A nanobody against a ribbon-helix-helix protein from Azospirillum

A proline sits in the loop that crosses this binding site, between two helices that present leucines, a phenylalanine and a scattering of charged side chains. The target is a ribbon-helix-helix domain-containing protein from an unclassified Azospirillum, possibly just one domain of it, and the binder is a nanobody. Every structure and effect described here is computed from a model of the interface, and none is measured.

Target sequence: MQLERKSYAGASRLADLFSLVSGPILLERTLALTDGQARLSLETSVWEGLDEAARREGRPVAELCGELDASKPSEVDLSTAIRTFVLGYYRKAGSL

Starting nanobody: QVQLVESGGRLVQTGGSLRLSCAASGDVFSTFNFGWFRQAPGKEREFVAAILLRFDAVYYADSVAGRFTISRDNAKNTVALQMNSLKPEDTAIYYCAAWKVIRRRKKEYYWGQGTQVTVSS

Computed backbone of the complex, before any changes:
Amino acid sequence: MQLERKSYAGASRLADLFSLVSGPILLERTLALTDGQARLSLETSVWEGLDEAARREGRPVAELCGELDASKPSEVDLSTAIRTFVLGYYRKAGSL
Amino acid sequence: QVQLVESGGRLVQTGGSLRLSCAASGDVFSTFNFGWFRQAPGKEREFVAAILLRFDAVYYADSVAGRFTISRDNAKNTVALQMNSLKPEDTAIYYCAAWKVIRRRKKEYYWGQGTQVTVSS
């Protein structure tokens, strides 16, 4: 993964910064789904992507995730389903 | 009325490849999620792969990930399962399934008649 960049200095300094923030940064959020609450830990970028997808769809995040939870195969957990959805959503939207 | 017709099941050698197809009516194809399930003799039906319409997402069982690919052809109203690197453990009747969520988050499933896949040693 190549680094984005204006706020970072040089290649070696970027490597140092990657060391500081390497590893996934997970945020926990509780979503009110139709049949109860779900406590989910997902990467910050996944939450940002999910929030933006919900905004584009004009629907609350919890409603979108509830529909996804109901639609997914029962063998797939909700966190995996959300990550897959977000990746596909932005790959399709970002195919420029 | 929902009708699903599978085709493509046959005998293949270990390491071989096979492509299954599932034809559906246009109304079903545009409103339902699709998947492949399989059942070996004496075992419960197990999930293989799914492609969700609304969320444009694909999912695989761990046992087939990296070897099988599910896809859809909107022009032909078909869903396909490409199966590579086949193993004797993949021997089963493969069922196409279609579902949508109805009231109270229940899924209503529709099934094809199944197509036999046999992988010889």

Numbering runs sequentially along each chain, without an antibody scheme. At the start, binder F47 and A50 lie against that proline, target P73. In CDR2, binder F55 rests among target L64, E67, L68, S71 and F85, and binder D56 pairs with target K92. CDR3 runs along target D69 to S71 and reaches D35. Each trial makes replacements in the binder and is compared with the parent sequence, the best design up to that point.

The first trial is K107→R, in CDR3. Computationally, this binder performs comparably to the parent sequence. The lysine hydrogen-bonds to the backbone of target A70 and touches S71. Arginine bonds to the backbone at D69, A70 and K72, but brings its charge near that of K72, which may offset the gain. Lysine stays.

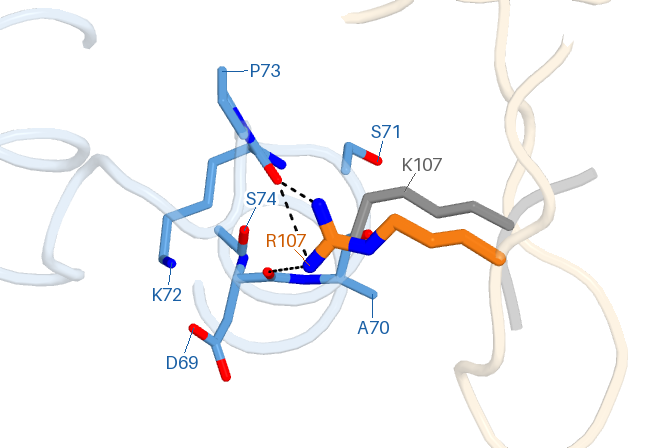
K107→R beside target D69 to S74, with the old side chain in gray, the new one in orange and target residues in blue. Each close-up shows one of several predicted models, with close polar atoms joined by dashes; the text goes by what most predictions agree on, which may be fewer bonds.

The next trial is K107→Y, which looks like neither a better nor a worse binder in the prediction. Tyrosine keeps no stable hold on the target, and binder R105 loses its salt bridge to target D35. Meanwhile binder R104 meets target G66 and binder K106 bonds to the backbone of K72, so the neighbors may compensate. The replacement is not kept.

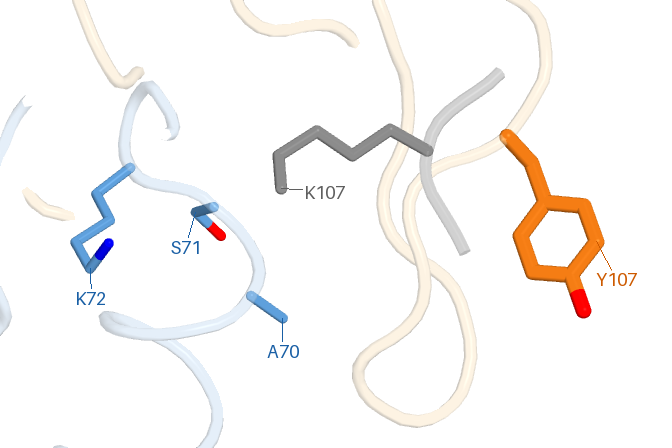
K107→Y with target A70, S71 and K72.

With R104→P, also in CDR3, the predicted strength of binding persists. The arginine has no lasting partner here, while proline rests against target T34. That small nonpolar contact is apparently worth little, and the parent sequence stands.

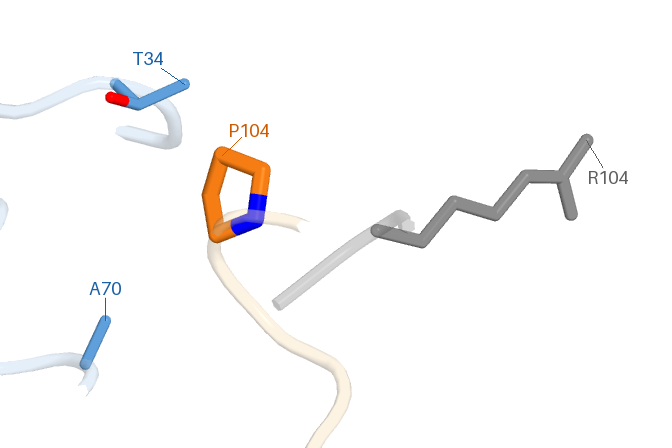
R104→P near target T34 and A70, with the old binder overlaid on the new pose.

The following trial makes F29→S in CDR1. All told, the variant is predicted to bind more strongly. Neither side chain engages the target, and the only change at the interface is that binder F55 leaves target S71, so the contacts do not explain the gain. An indirect effect on loop shape is possible. S29 enters the parent sequence.

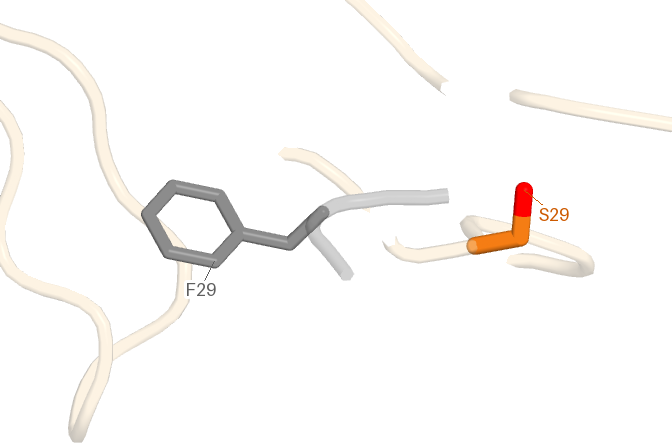
F29→S, with the old binder overlaid on the new pose and no target residue near enough to draw.

K107→Q gives a binder whose computed binding is comparable to that of the new parent sequence. The lysine, now bonded to the backbone of target K72, gives way to a glutamine with no consistent contact, while binder R54, F55 and D56 settle against target E67, L64 and K92. Position 107 seems to need neither its charge nor that bond. Lysine is retained.

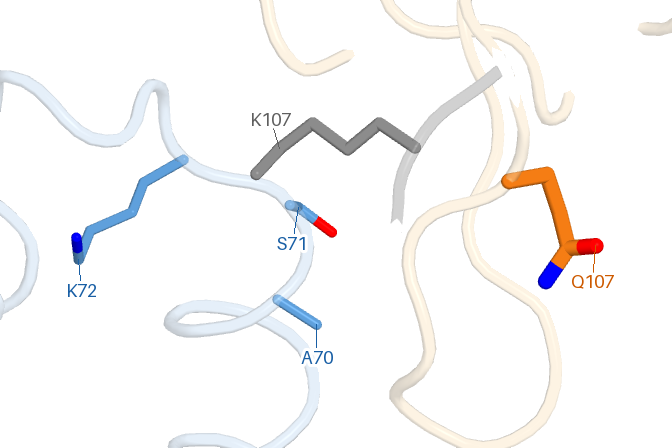
K107→Q with target A70, S71 and K72.

The Y59→W variant, altered in CDR2, looks like a far worse binder in the model. Tyrosine lies against target V76, A81 and T84 and hydrogen-bonds to the backbone of A81. Tryptophan keeps those nonpolar contacts and reaches L68, but loses the bond. The extra surface apparently cannot replace a well-placed hydroxyl, and the larger ring may also fit awkwardly. Tyrosine stays.

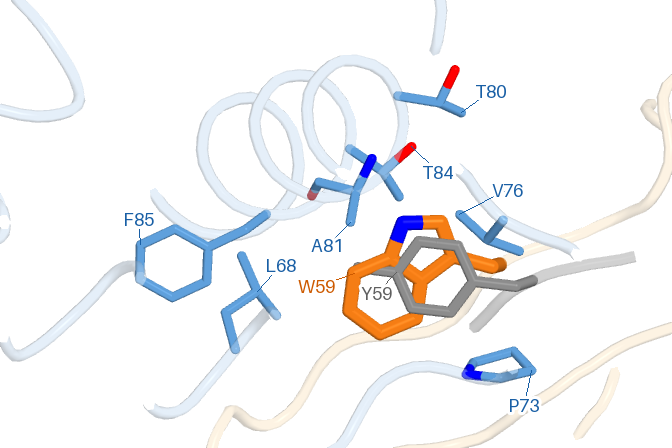
Y59→W among target L68, V76, A81 and T84.

One trial combines N33→G in CDR1 with F55→Y and D56→Q in CDR2. The expected strength of binding shrinks sharply, and the model cannot place the binder reliably. In the parent sequence N33 grazes target S71, F55 lies against E67, L68 and F85, and D56 forms a salt bridge with K92. A hydroxyl in a greasy patch, a lost charge pair or a looser loop could each hurt, but their effects cannot be separated. None is kept.

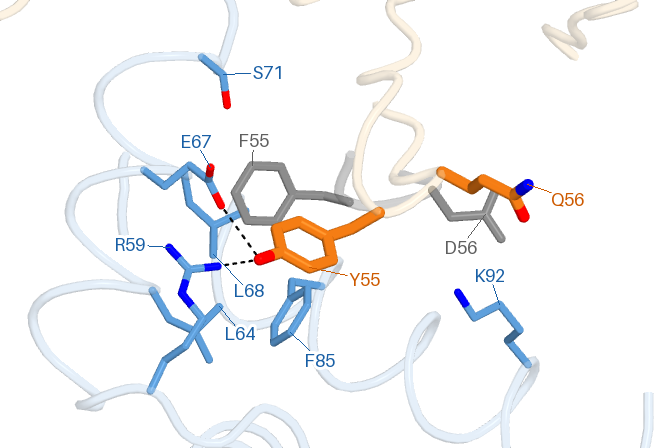
F55→Y and D56→Q, with target L64, E67, L68, F85 and K92.

Next comes R105→K in CDR3, which overall is predicted to bind no differently. Arginine forms salt bridges with target D35 and D69, whereas lysine pairs only with D35 and lies against it. The link to D69 therefore seems dispensable. The parent sequence keeps R105.

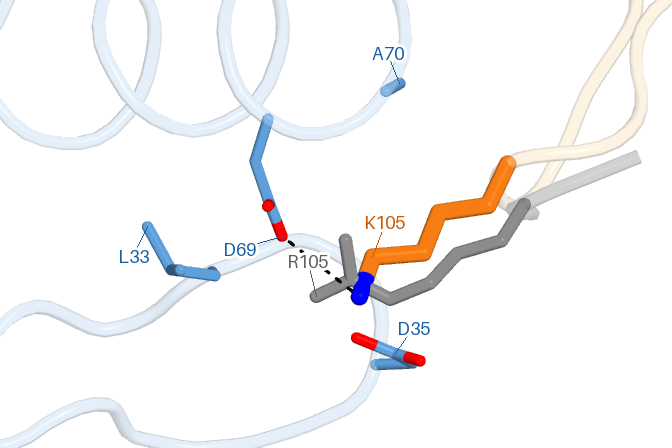
R105→K with target D35, D69 and A70.

Computationally, the binder carrying R54→S in CDR2 is on a par with the parent sequence. Arginine pairs with target E67 but also sits near the positive R59. Serine has no regular partner, so an attraction and a repulsion disappear together and may roughly cancel. R54 remains.

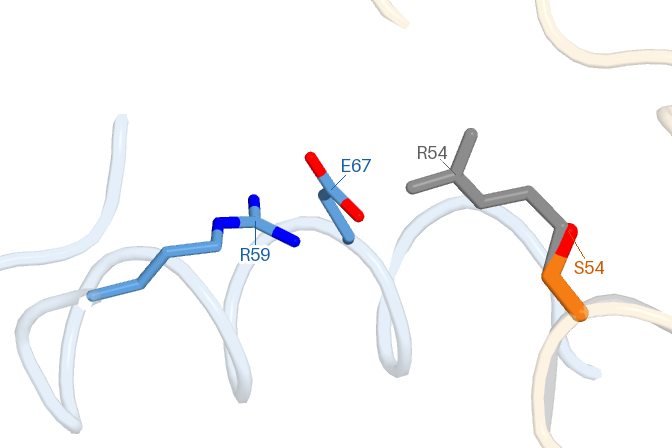
R54→S with target R59 and E67.

The A57→V variant, also in CDR2, looks like a better binder in the prediction. Alanine makes no lasting contact, while valine reaches target T84 and F85. Its branched side chain probably covers nonpolar surface between the patches that binder F55 and Y59 already occupy. V57 is carried forward.

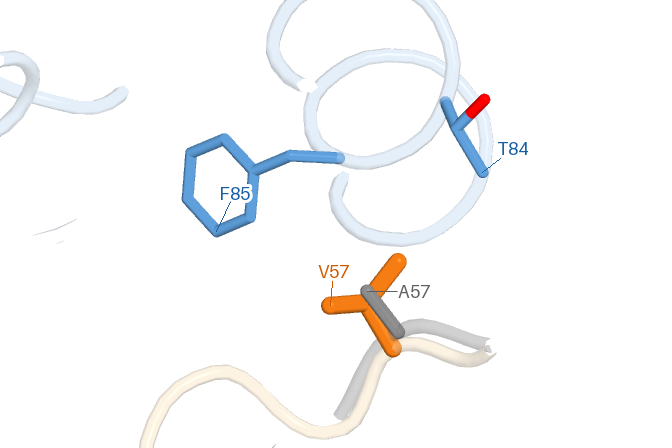
A57→V with target T84 and F85.

R104→P is tried again on this updated parent sequence, and the modelled strength of binding holds steady. This time the arginine leans on target D35, and proline exchanges that for T34. The trade appears even, and it is not adopted.

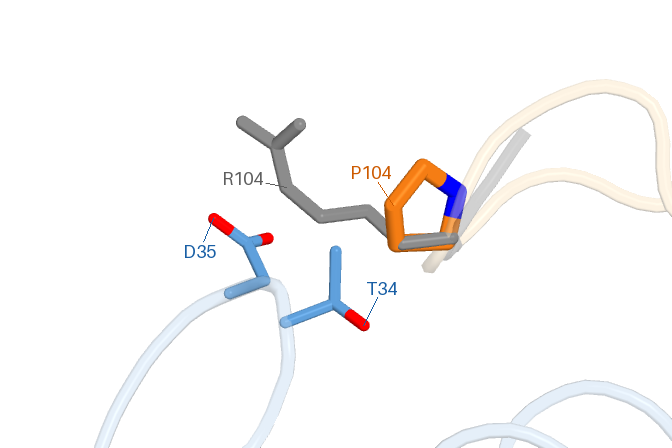
R104→P with target T34 and D35.

Another trial makes Y59→H. On balance, the variant is predicted to bind more weakly. Histidine still touches target V76, A81 and T84 but lacks the hydrogen bond to the A81 backbone. A smaller ring and a larger one have now both lost that bond and fared worse, which suggests that the reach of the tyrosine hydroxyl matters. Y59 stays.

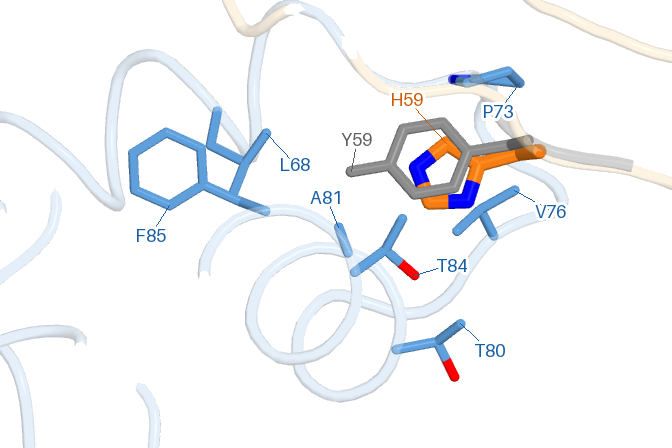
Y59→H among target V76, A81 and T84.

With R104→V, computed binding is comparable to that of the parent sequence. Valine touches target T34 as well as D35, which the arginine already meets. As with proline, a little nonpolar contact on this loop seems to add nothing by itself, and the replacement is dropped.

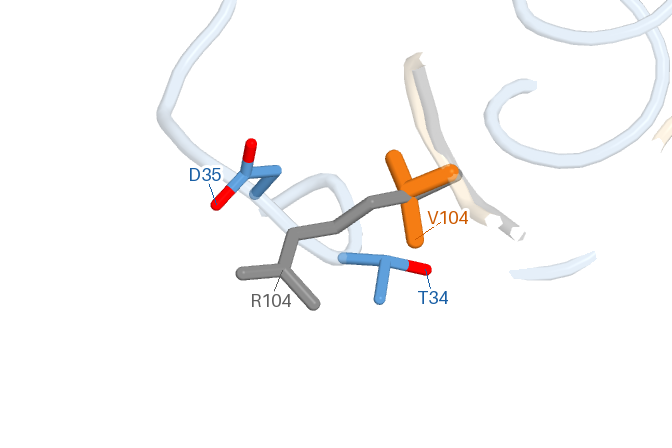
R104→V near target T34 and D35, with the old binder overlaid on the new pose.

A combined trial makes D56→N, Y59→W and R104→K. In the model, it looks like a far worse binder. Asparagine loses the salt bridge to target K92, and lysine lets go of D35. Tryptophan spreads onto K72 and P73 but again lacks the bond to A81. Since Y59→W caused a large predicted loss alone, it could account for this one, leaving the cost of the other two unknown. All three are discarded.

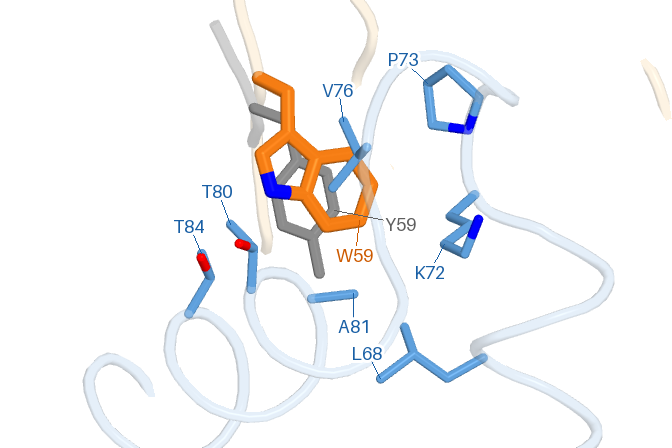
Y59→W with target K72, P73, V76, A81 and T84.

For the variant combining F32→S in CDR1 with R104→P and K107→R, the predicted strength of binding grows. Position 32 has no stable target contact before or after. Proline touches target T34 as well as D35, and R107 keeps the lysine's backbone bond to A70 while adding one to K72 and a contact with S71. Binder Y59 also meets target P73, though binder F47 and L52 leave V76 and K72. Both CDR3 replacements were neutral alone on earlier parent sequences, but F32→S is untested alone, so the gain belongs to the set. All three are carried forward.

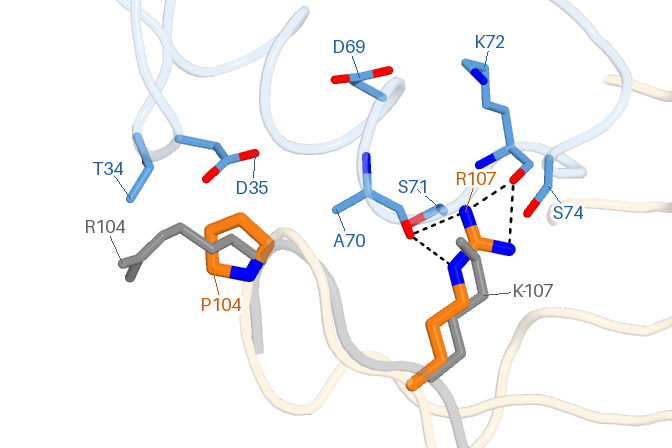
K107→R and R104→P, with target T34, D35, A70, S71 and K72.

The R105→N variant is, all told, expected to bind no differently. The arginine's salt bridge to target D35 becomes a hydrogen bond from asparagine. Together with the lysine result, this suggests that a polar partner for D35 serves whether or not it is charged. R105 stays.

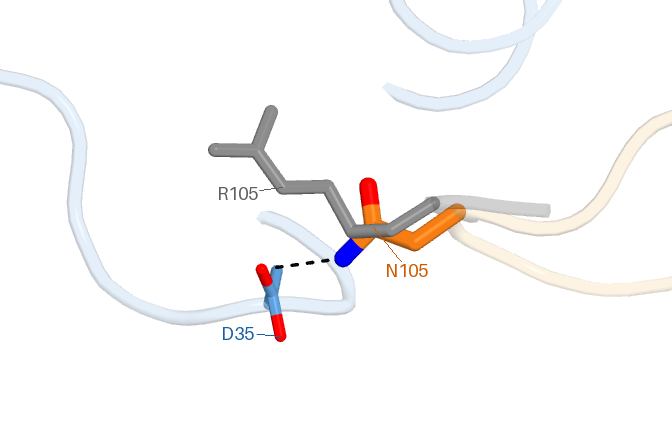
R105→N with target D35.

Computationally, the binder carrying L52→E in CDR2 compares unfavorably with the parent sequence. Leucine rests against target S71, which glutamate only brushes. Binder F47 and W99 gain contacts with target V76 and P73, but Y59 loses its bond to A81. A charged group probably fills this space less well than leucine and unsettles its neighbors. Leucine is kept.

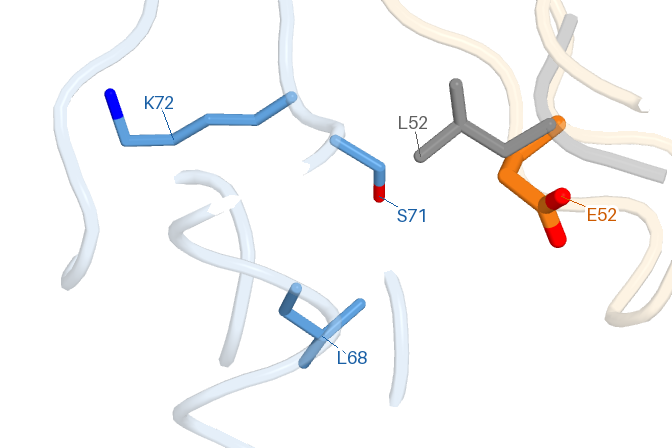
L52→E with target L68, S71 and K72.

The L52→G variant looks like a far worse binder in the prediction. Glycine gives up the contact with target S71, which binder N33 now touches. Binder F55 slips from target E67 and L68 toward E57, and binder D56 no longer lies against K92. Both replacements at 52 suggest that leucine's nonpolar bulk supports the seating of CDR2. The parent sequence is unchanged.

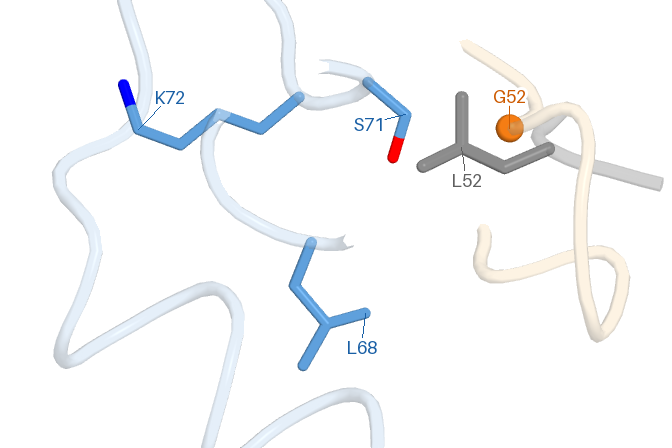
L52→G with target L68, S71 and K72.

The best design overall carries F29→S, F32→S, A57→V, R104→P and K107→R. It is predicted to bind far better than the starting nanobody, with a confidently modelled interface.

Final nanobody: QVQLVESGGRLVQTGGSLRLSCAASGDVSSTSNFGWFRQAPGKEREFVAAILLRFDVVYYADSVAGRFTISRDNAKNTVALQMNSLKPEDTAIYYCAAWKVIRPRKREYYWGQGTQVTVSS

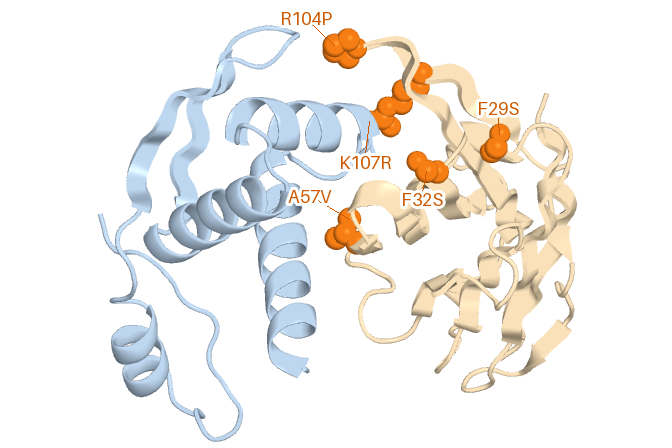
The whole final complex, with the target in pale blue, the binder in pale orange and side chains that differ from the start as orange spheres.

For this target, the predictions favor an interface built around CDR2. They favor tyrosine at binder 59, lying against target P73, V76 and T84 and bonding to the A81 backbone, leucine at 52 against target S71, and a small branched nonpolar side chain, valine, at 57 against target T84 and F85. Binder F55 covers target L64, L68 and F85, and binder D56 pairs with target K92. Both are sensible to keep, though they were changed only in combinations. Binder F47 and A50 on target P73, W99 on the S71 backbone and V101 on A70 complete the site but are untested.

The edges are more forgiving. Binder 54 tolerates serine, 104 takes proline or valine, 105 accepts charged or neutral polar partners for target D35, and 107 tolerates varied side chains, with arginine bonding to the target backbone in the best design. In CDR1, serine is favored over phenylalanine at 29, and at 32 as part of a set, for reasons the contacts do not reveal. The predictions argue against tryptophan or histidine at 59, glutamate or glycine at 52, and changing N33, F55 and D56 together to glycine, tyrosine and glutamine.